# A minibinder at the strand edge of a Wenyingzhuangia repeat domain

The target, a bacterial repeat domain-containing protein from Wenyingzhuangia: MKRLLFISIFALFLTSCIKDDDDCNLNYRFDTLPVESITLPSSFELNEKYDITINYNLPNSSHNFYQLYFEHNNKERIVAVISYVNEDVSATGPVINKDYTFKLTAAQEDEYIFKIWKGKDENDDDIYETFTVPVIDSSQN

The starting 71-residue minibinder: QLSLEDLKDQLRDDGKKISPEEAQRLIAKNGGLDVKPDDASFAIAYIDGNDLVLNYYDEEGKPLMRQRIKQ

This is the structural model for those sequences.
């Protein structure tokens, strides 16, 4: 009784992964996706915490969210989305719109300069959309 | 310039596993502590050239965020 059930379960697991071809997701790449928009307040209060939401698109069924890319360069904050692309899935299906929310403590004085990645131009140079958010220190006169 | 070569760094042998709190202290030392990914359980930290790089993961090891602190 248990041995027959174990054999069935074992065969099912092997069937799931023995196909080291089309049914196992072994053929993949990473891609960078544009950030469509970022929702920012008109100003930050120094040392206050904020939820920051970005919006992006998965262009077809082969793309999946992998991670947020976030770069700190002085007052600049660069944001992009990294996707995991399954090469074995047809690049079809609808565009899927997604949000990603992260927490930010406004510890940088004076201003933040957000740069959301919009893709690359003809010369393979990065395109950014830039937003400046002033930081207000209400403790000052 | 953004580069997909940076994504291979998540598998680096010289990465140091640290808590999210240690990552925040490390970022503060390097000129900015302002972003924390939700649900982070640990980070892998390393130096790439002059840059501090942190890759955050949840309890299940799912990647959440990659932070790069430029010098």
């Amino acid at each position: 009784m248990k041995r027959l059930l174990f054999i069935s379960i074992f065969a099912l697991f092997l069937t799931s992964c023995i196909k080291d071809d089309d049914d196992c997701n072994l053929n993949y790449r990473f891609d960078t996706l544009p950030v469509e928009s970022i929702t920012l307040p008109s100003s930050f209060e120094l040392n206050e915490k904020y939820d920051i939401t970005i919006n992006y698109n998965l262009p077809n069924s082969s793309h999946n969210f992998y991670q947020l890319y976030f770069e700190h360069n002085n007052k600049e904050r660069i944001v992009a989305v990294i996707s995991y692309v399954n090469e074995d899935v047809s690049a079809t299906g609808p565009v899927i719109n997604k949000d990603y929310t992260f927490k930010l403590t406004a510890a940088q004085e004076d201003e933040y300069i957000f740069k959301i990645w919009k893709g690359k131009d003809e010369n393979d140079d990065d395109i950014y959309e830039t937003f400046t958010v002033p930081v207000i220190d209400s403790s000052q006169n | 310039q953004l580069s997909l070569e940076d994504l291979k760094d998540q598998l680096r042998d010289d990465g140091k596993k640290i808590s999210p709190e240690e990552a925040q202290r490390l970022i503060a030392k390097n000129g900015g502590l302002d972003v924390k990914p939700d649900d982070a359980s640990f980070a892998i930290a390393y130096i790439d050239g002059n840059d501090l790089v942190l890759n955050y993961y949840d309890e299940e090891g799912k990647p959440l965020m990659r932070q790069r602190i430029k010098q």

The site centered on the target strand running through Leu68, Phe70 and His72. The binder's strand 3 and the adjoining Lys70 paired with it through backbone hydrogen bonds, while a binder loop carrying Asp34 and Val35 reached the target's Phe102, Leu104 and Thr105. Every structure and binding outcome described here was computed, not measured. Each mutant was compared with the parent, the best design up to that point.

## Strand 3 and its neighbors

Val35Phe/Met65Asp/Lys70Tyr made predicted affinity fall sharply. The mutant could not be placed reliably on the target. Binder Val35 and Met65 had both rested against the target's Phe70, and binder Lys70 against its Glu71. Putting a carboxylate on a hydrophobic surface may have been costly, but these edits could not be separated.

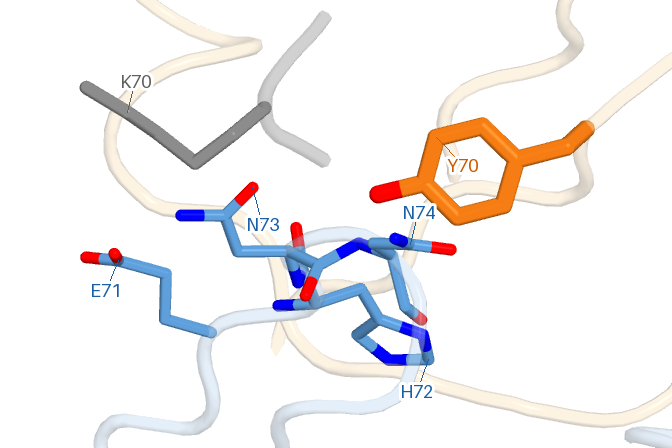
Lys70Tyr on the parent's pose near target Glu71, His72 and Asn73, with the old side chain gray, the new one orange and target residues blue. These views use one predicted model apiece and draw its polar contacts as dashes; the text counts only contacts that most of the models share.

Met65Pro alone was expected to give a much weaker binder. Again, no dependable pose emerged. Proline lacks an amide hydrogen and restricts the backbone, so it probably distorted strand 3 as well as removing methionine's packing on target Leu68 and Phe70.

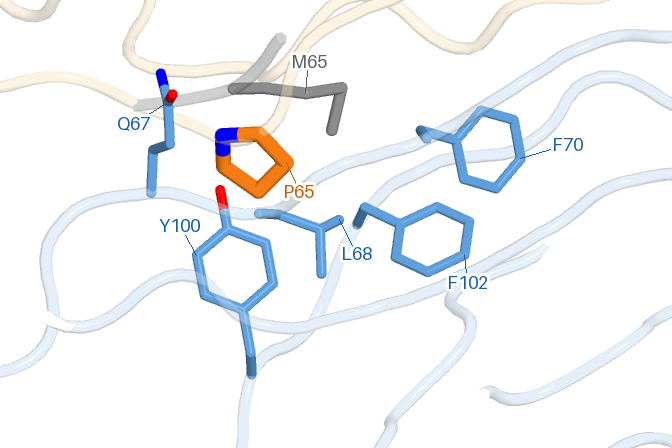
Met65Pro on the parent's pose beside target Leu68 and Phe70.

## The amino terminus, helix 1 and the loops

With Leu2Ile, predicted affinity rose, and this mutant became the parent. Leucine had contacted target Tyr69, Trp117 and Asp126, whereas isoleucine only grazed Lys120. However, binder Leu4 now packed on target Trp117 and binder Leu11 on target Phe30, so the benefit may have come from resettling helix 1.

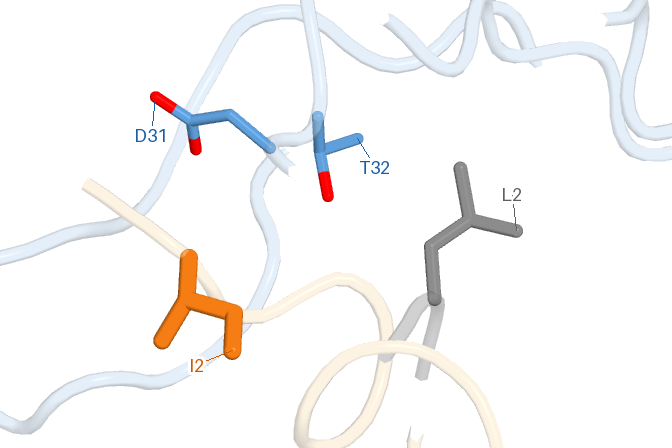
Leu2Ile near target Asp31 and Thr32, with the old binder laid onto the new pose.

Gln10Lys/Asp34Glu/Asn55Asp lowered predicted affinity. Position 10 had no stable contact either way, and the longer Glu34 kept the salt bridge to target Arg77. Asp55 gave up a hydrogen bond to target Gln67, and the binder shifted, losing the new Leu4 and Leu11 packing. Either loss could have contributed.

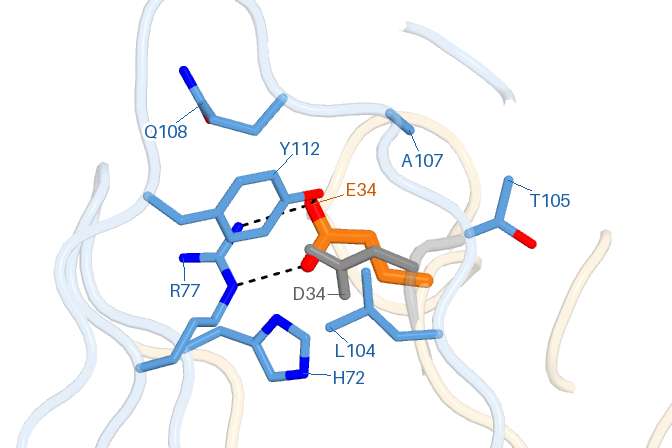
Asp34Glu among target His72, Arg77, Thr105 and Tyr112.

Leu4Phe/Lys36Phe/Gly61Asp was expected to be a stronger binder and was carried forward. In a shifted pose, binder Phe4 lost leucine's contacts and Asp61 made no lasting ones. Binder Lys36 had merely brushed target Lys103, but Phe36 formed a backbone hydrogen bond with it. Removing a positive charge near that lysine plausibly let the loop settle, although the edit was not tested alone.

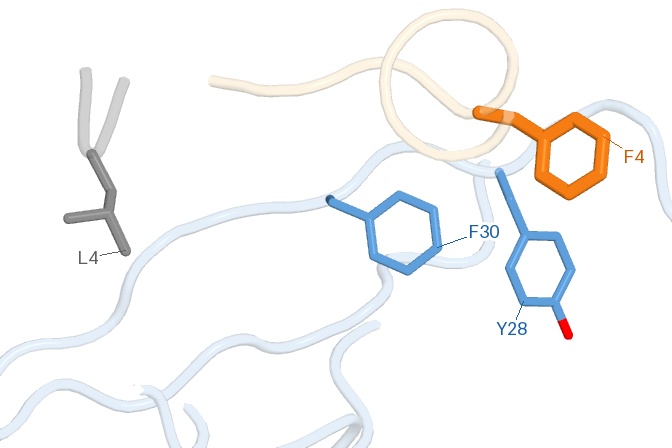
Leu4Phe near target Tyr28 and Phe30, with the old binder laid onto the new pose.

## The hydrophobic patch around target Phe102

Predicted affinity dropped steeply with Phe4Leu/Arg12Lys/Val35Phe. Binder Leu4 touched target Thr32, and position 12 stayed out of contact. Phe35 kept valine's partners, target Phe70, Phe102 and Leu104, and also reached Arg77 and Phe114. Yet the binder moved, and its Leu64 backbone lost a hydrogen bond to target Tyr100, suggesting that the ring was too bulky for the original fit.

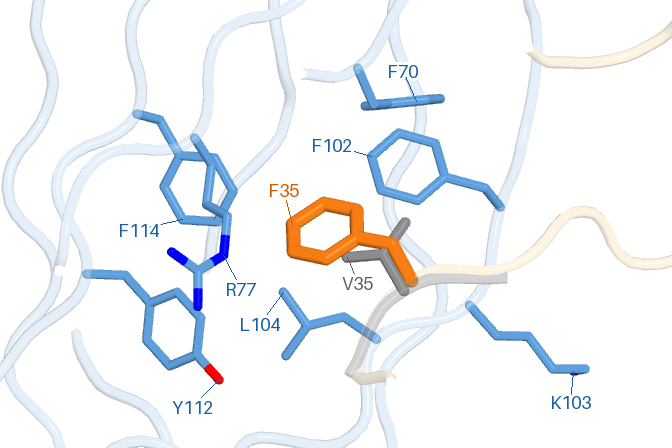
Val35Phe among target Phe70, Arg77, Phe102, Leu104 and Phe114.

Asp34Glu/Val35Ile/Arg66Met gave a weaker predicted binder. Glu34 and Ile35 kept their predecessors' contacts, while Met66 preserved the strand pairing but lost arginine's hydrogen bond to target Gln67. The pose shifted, perhaps to accommodate the longer loop side chains.

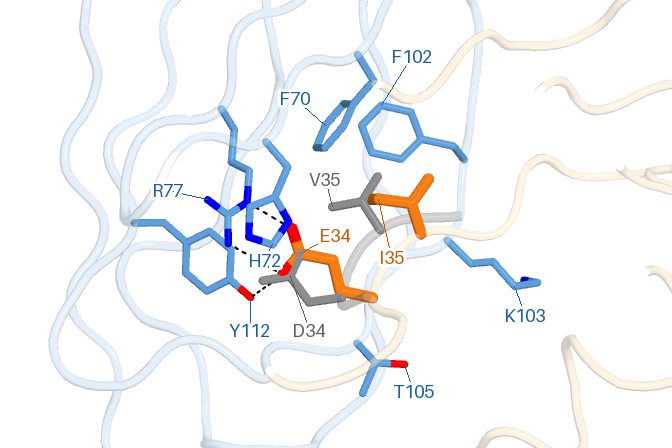
Asp34Glu and Val35Ile near target Phe70, Arg77, Phe102 and Tyr112.

## Helix 1 and the paired strand

Lys8Ala left predicted affinity essentially unchanged, and the parent was kept. Neither side chain engaged the target consistently, which probably explained why this helix position tolerated shortening.

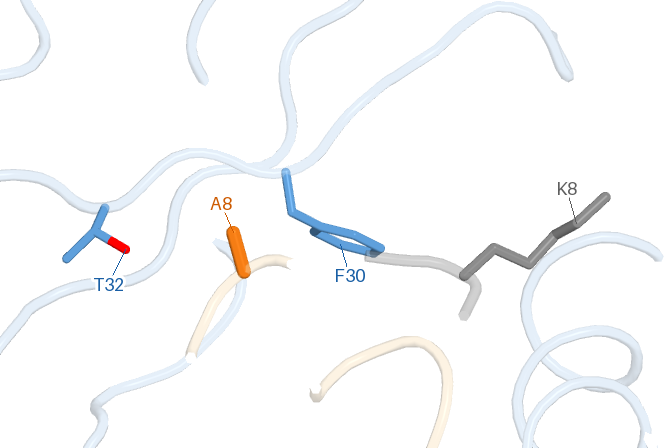
Lys8Ala near target Phe30 and Thr32, with the old binder laid onto the new pose.

For Lys8Met/Pro37Asp/Gln67Glu, predicted affinity fell. Position 8 remained out of contact. Binder Asp37 gained a hydrogen bond to target Tyr100, and binder Glu67 traded packing on target Phe70 for a hydrogen bond and packing with His72. Those bonds may not have repaid the cost of stripping water from the new carboxylates.

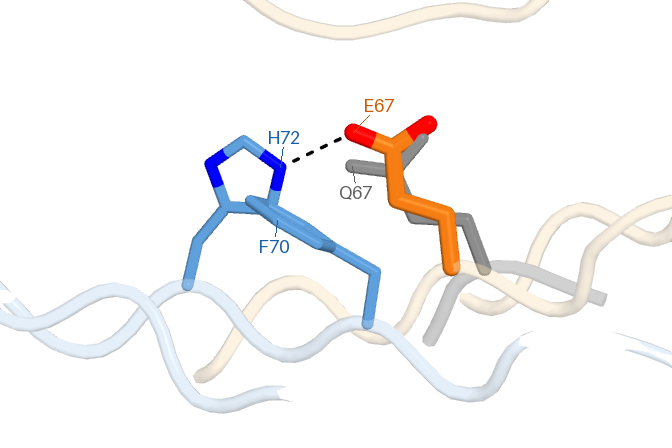
Gln67Glu beside target Phe70 and His72, with the old binder laid onto the new pose.

Ile2Phe/Leu64Asn/Lys70Leu was expected to bind far more weakly. No reliable complex was obtained. Binder Leu64 and Lys70 had held opposite ends of the strand pairing, so disturbing both was a plausible cause, with asparagine also being less suited to strands than leucine.

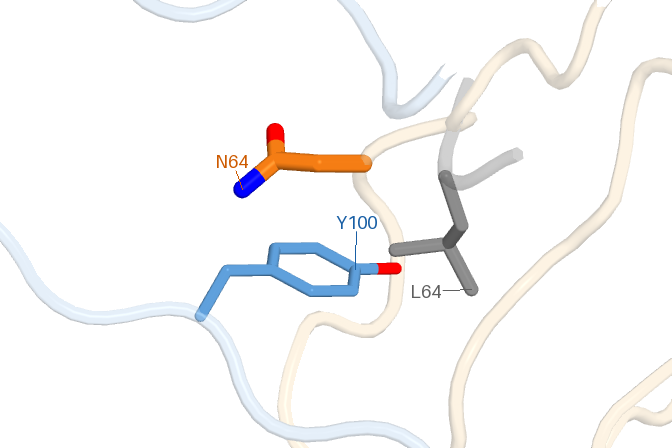
Leu64Asn on the parent's pose near target Tyr100.

A large fall in predicted affinity followed Ile2Val/Gly32Ser/Met65Tyr. Binder Val2 reached target Tyr69, and Ser32 hydrogen-bonded to target His72. However, binder Tyr65 retained only Leu68 of methionine's target partners, and the Phe36 backbone bond to target Lys103 disappeared. The rigid, polar-tipped ring may have fitted poorly where a flexible chain had lain.

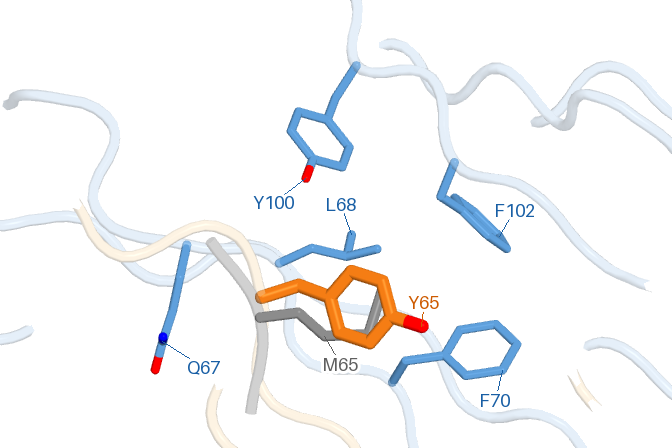
Met65Tyr near target Leu68, Phe70 and Phe102.

Gln1Glu/Pro37Ser/Ile69Lys also made a much weaker predicted binder. Local contacts changed little: position 1 stayed free, Ser37 only skimmed target Tyr100, and Lys69 still lay against target His72. The pose shifted, though, and binder Met65 and Gln67 came off target Phe70. Losing proline's rigidity or isoleucine's preference for strands may have been responsible.

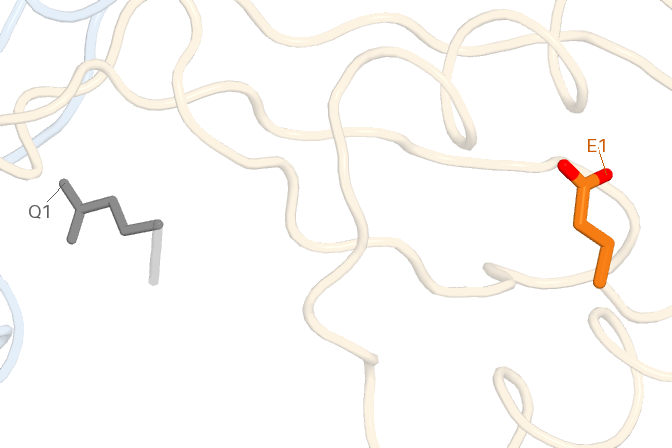
Gln1Glu, with the old binder laid onto the new pose and no target residue close enough to draw.

## Both sides of target Phe70

Predicted affinity fell a long way with Val35Ile/Phe36Leu/Lys70Asp. Binder Ile35 missed target Leu104, and Leu36 lost the backbone bond to target Lys103. Binder Asp70 kept its backbone pairing but brought a negative charge close to target Glu71, where repulsion probably added to the loop's losses.

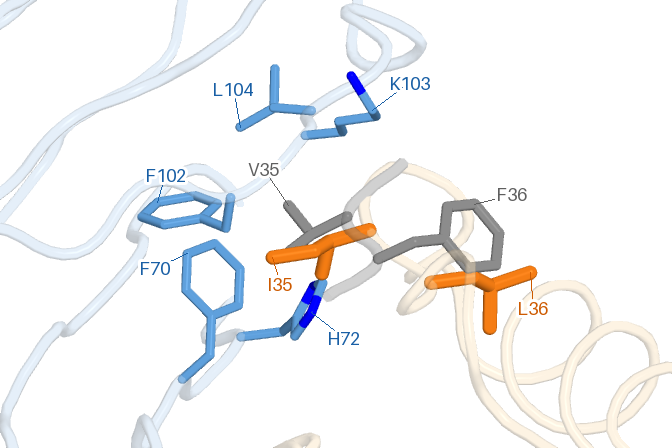
Val35Ile and Phe36Leu near target Phe70, Phe102, Lys103 and Leu104.

Met65Phe on its own reduced predicted affinity. The ring packed on target Leu68 and Phe70 just as methionine had, but the binder shifted. Together with the other edits here, this suggested that hydrophobicity was not enough and that methionine's slim, adaptable shape mattered.

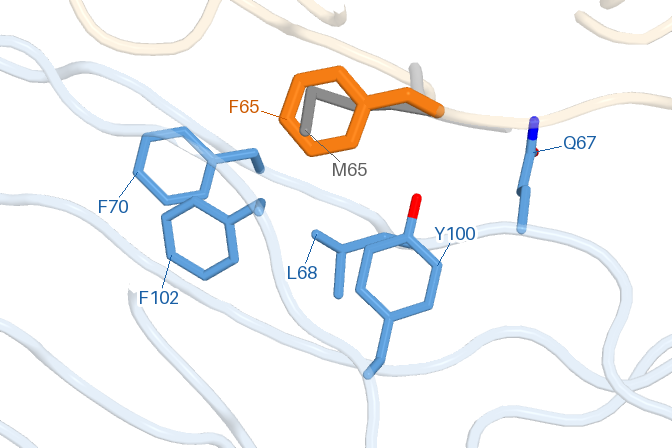
Met65Phe beside target Leu68, Phe70 and Phe102.

Phe4Trp/Leu7Met/Arg68Phe was expected to be a far weaker binder. Neither helix position held a stable contact before or after. Binder Phe68 kept the backbone bonds and packed on target Tyr69 and Glu71, while binder Arg66 came off Tyr69. Removing a positive charge near Glu71 may have hurt, but the contacts did not explain so large a fall.

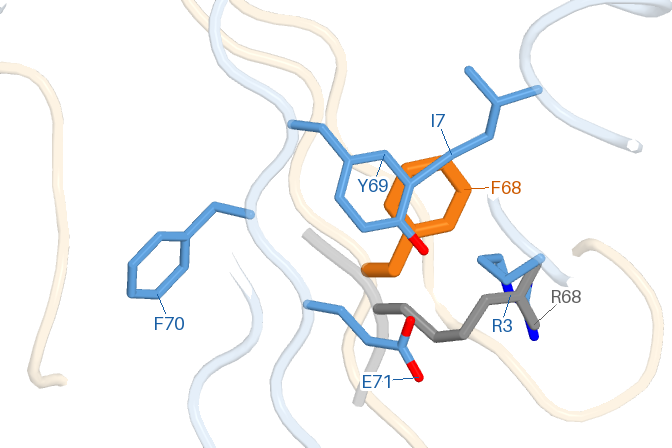
Arg68Phe beside target Tyr69, Phe70 and Glu71.

## Around target Thr105 and His72

Asp34Asn/Ile47Leu/Asn55Asp raised predicted affinity and became the parent. Binder Asn34 kept the backbone bond to target Thr105 but gave up the Arg77 salt bridge and the Tyr112 contacts. Leu47 made no steady contact, and Asp55 only grazed target Gln67. In the shifted pose, binder Gln67 and Lys70 gained contacts with target His72, and binder Asp38 moved away from the like-charged target Asp51. The gain may have come from this resettling, and no single edit could be credited.

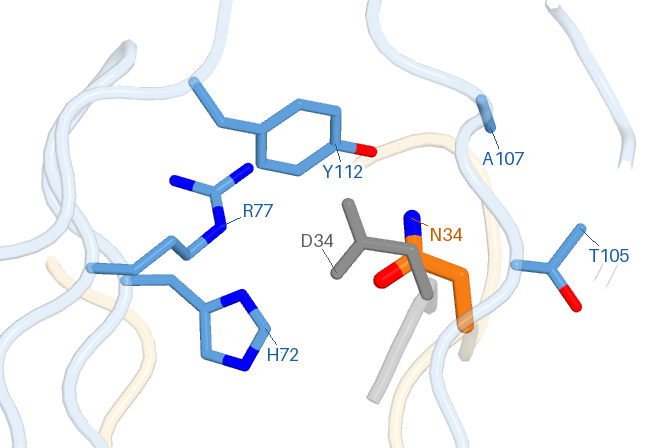
Asp34Asn among target His72, Arg77, Thr105 and Tyr112.

With Leu11Arg/Leu64Ile/Lys70Arg, predicted affinity fell sharply. Position 11 stayed out of contact, and binder Arg70 added a salt bridge to target Glu71. Binder Ile64 still paired with target Leu68 but lost the backbone bond to Tyr100. Branching next to the backbone may have displaced this end of the strand, or Arg11 may have unsettled helix 1.

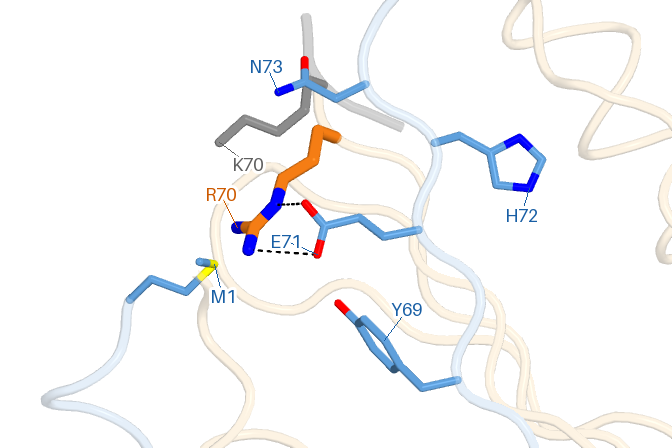
Lys70Arg near target Glu71, His72 and Asn73.

## The assembled interface

The best design overall: QISFEDLKDQLRDDGKKISPEEAQRLIAKNGGLNVFPDDASFAIAYLDGNDLVLDYYDEEDKPLMRQRIKQ

It carried Leu2Ile/Leu4Phe/Asp34Asn/Lys36Phe/Ile47Leu/Asn55Asp/Gly61Asp and was expected to be a much stronger binder than the start. In its confidently predicted interface, binder Phe4 now packed on target Tyr66 and Tyr84, Met65 on target Leu68 and Phe102, and Asp38 formed a salt bridge with target Lys103.

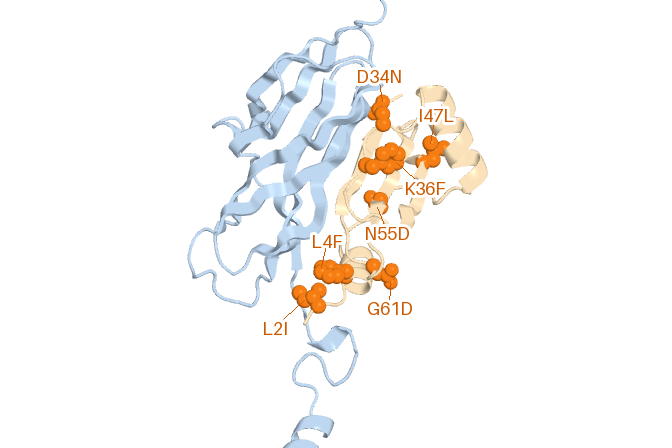
The final complex, with the target pale blue, the binder pale orange and side chains that differ from the start as orange spheres.

The predictions favored a binder whose positions 64, 66, 68 and 70 paired through the backbone with target Leu68, Phe70 and His72, supported by loop backbone bonds from positions 34 and 36 to target Thr105 and Lys103. The hydrophobic patch appeared to suit a compact valine at binder position 35 and a flexible methionine at 65, the latter preference backed by single edits. Evidence from combined edits favored keeping binder Phe36, Leu64 and Ile69, with positively charged Arg68 and Lys70 near target Glu71.

The predictions argued against proline or aromatic rings at 65 and, less directly, against added bulk at 34 or 35 and acids at 65 or 70. An extra salt bridge or side-chain hydrogen bond did not raise predicted affinity in mutants that lost a supporting backbone bond.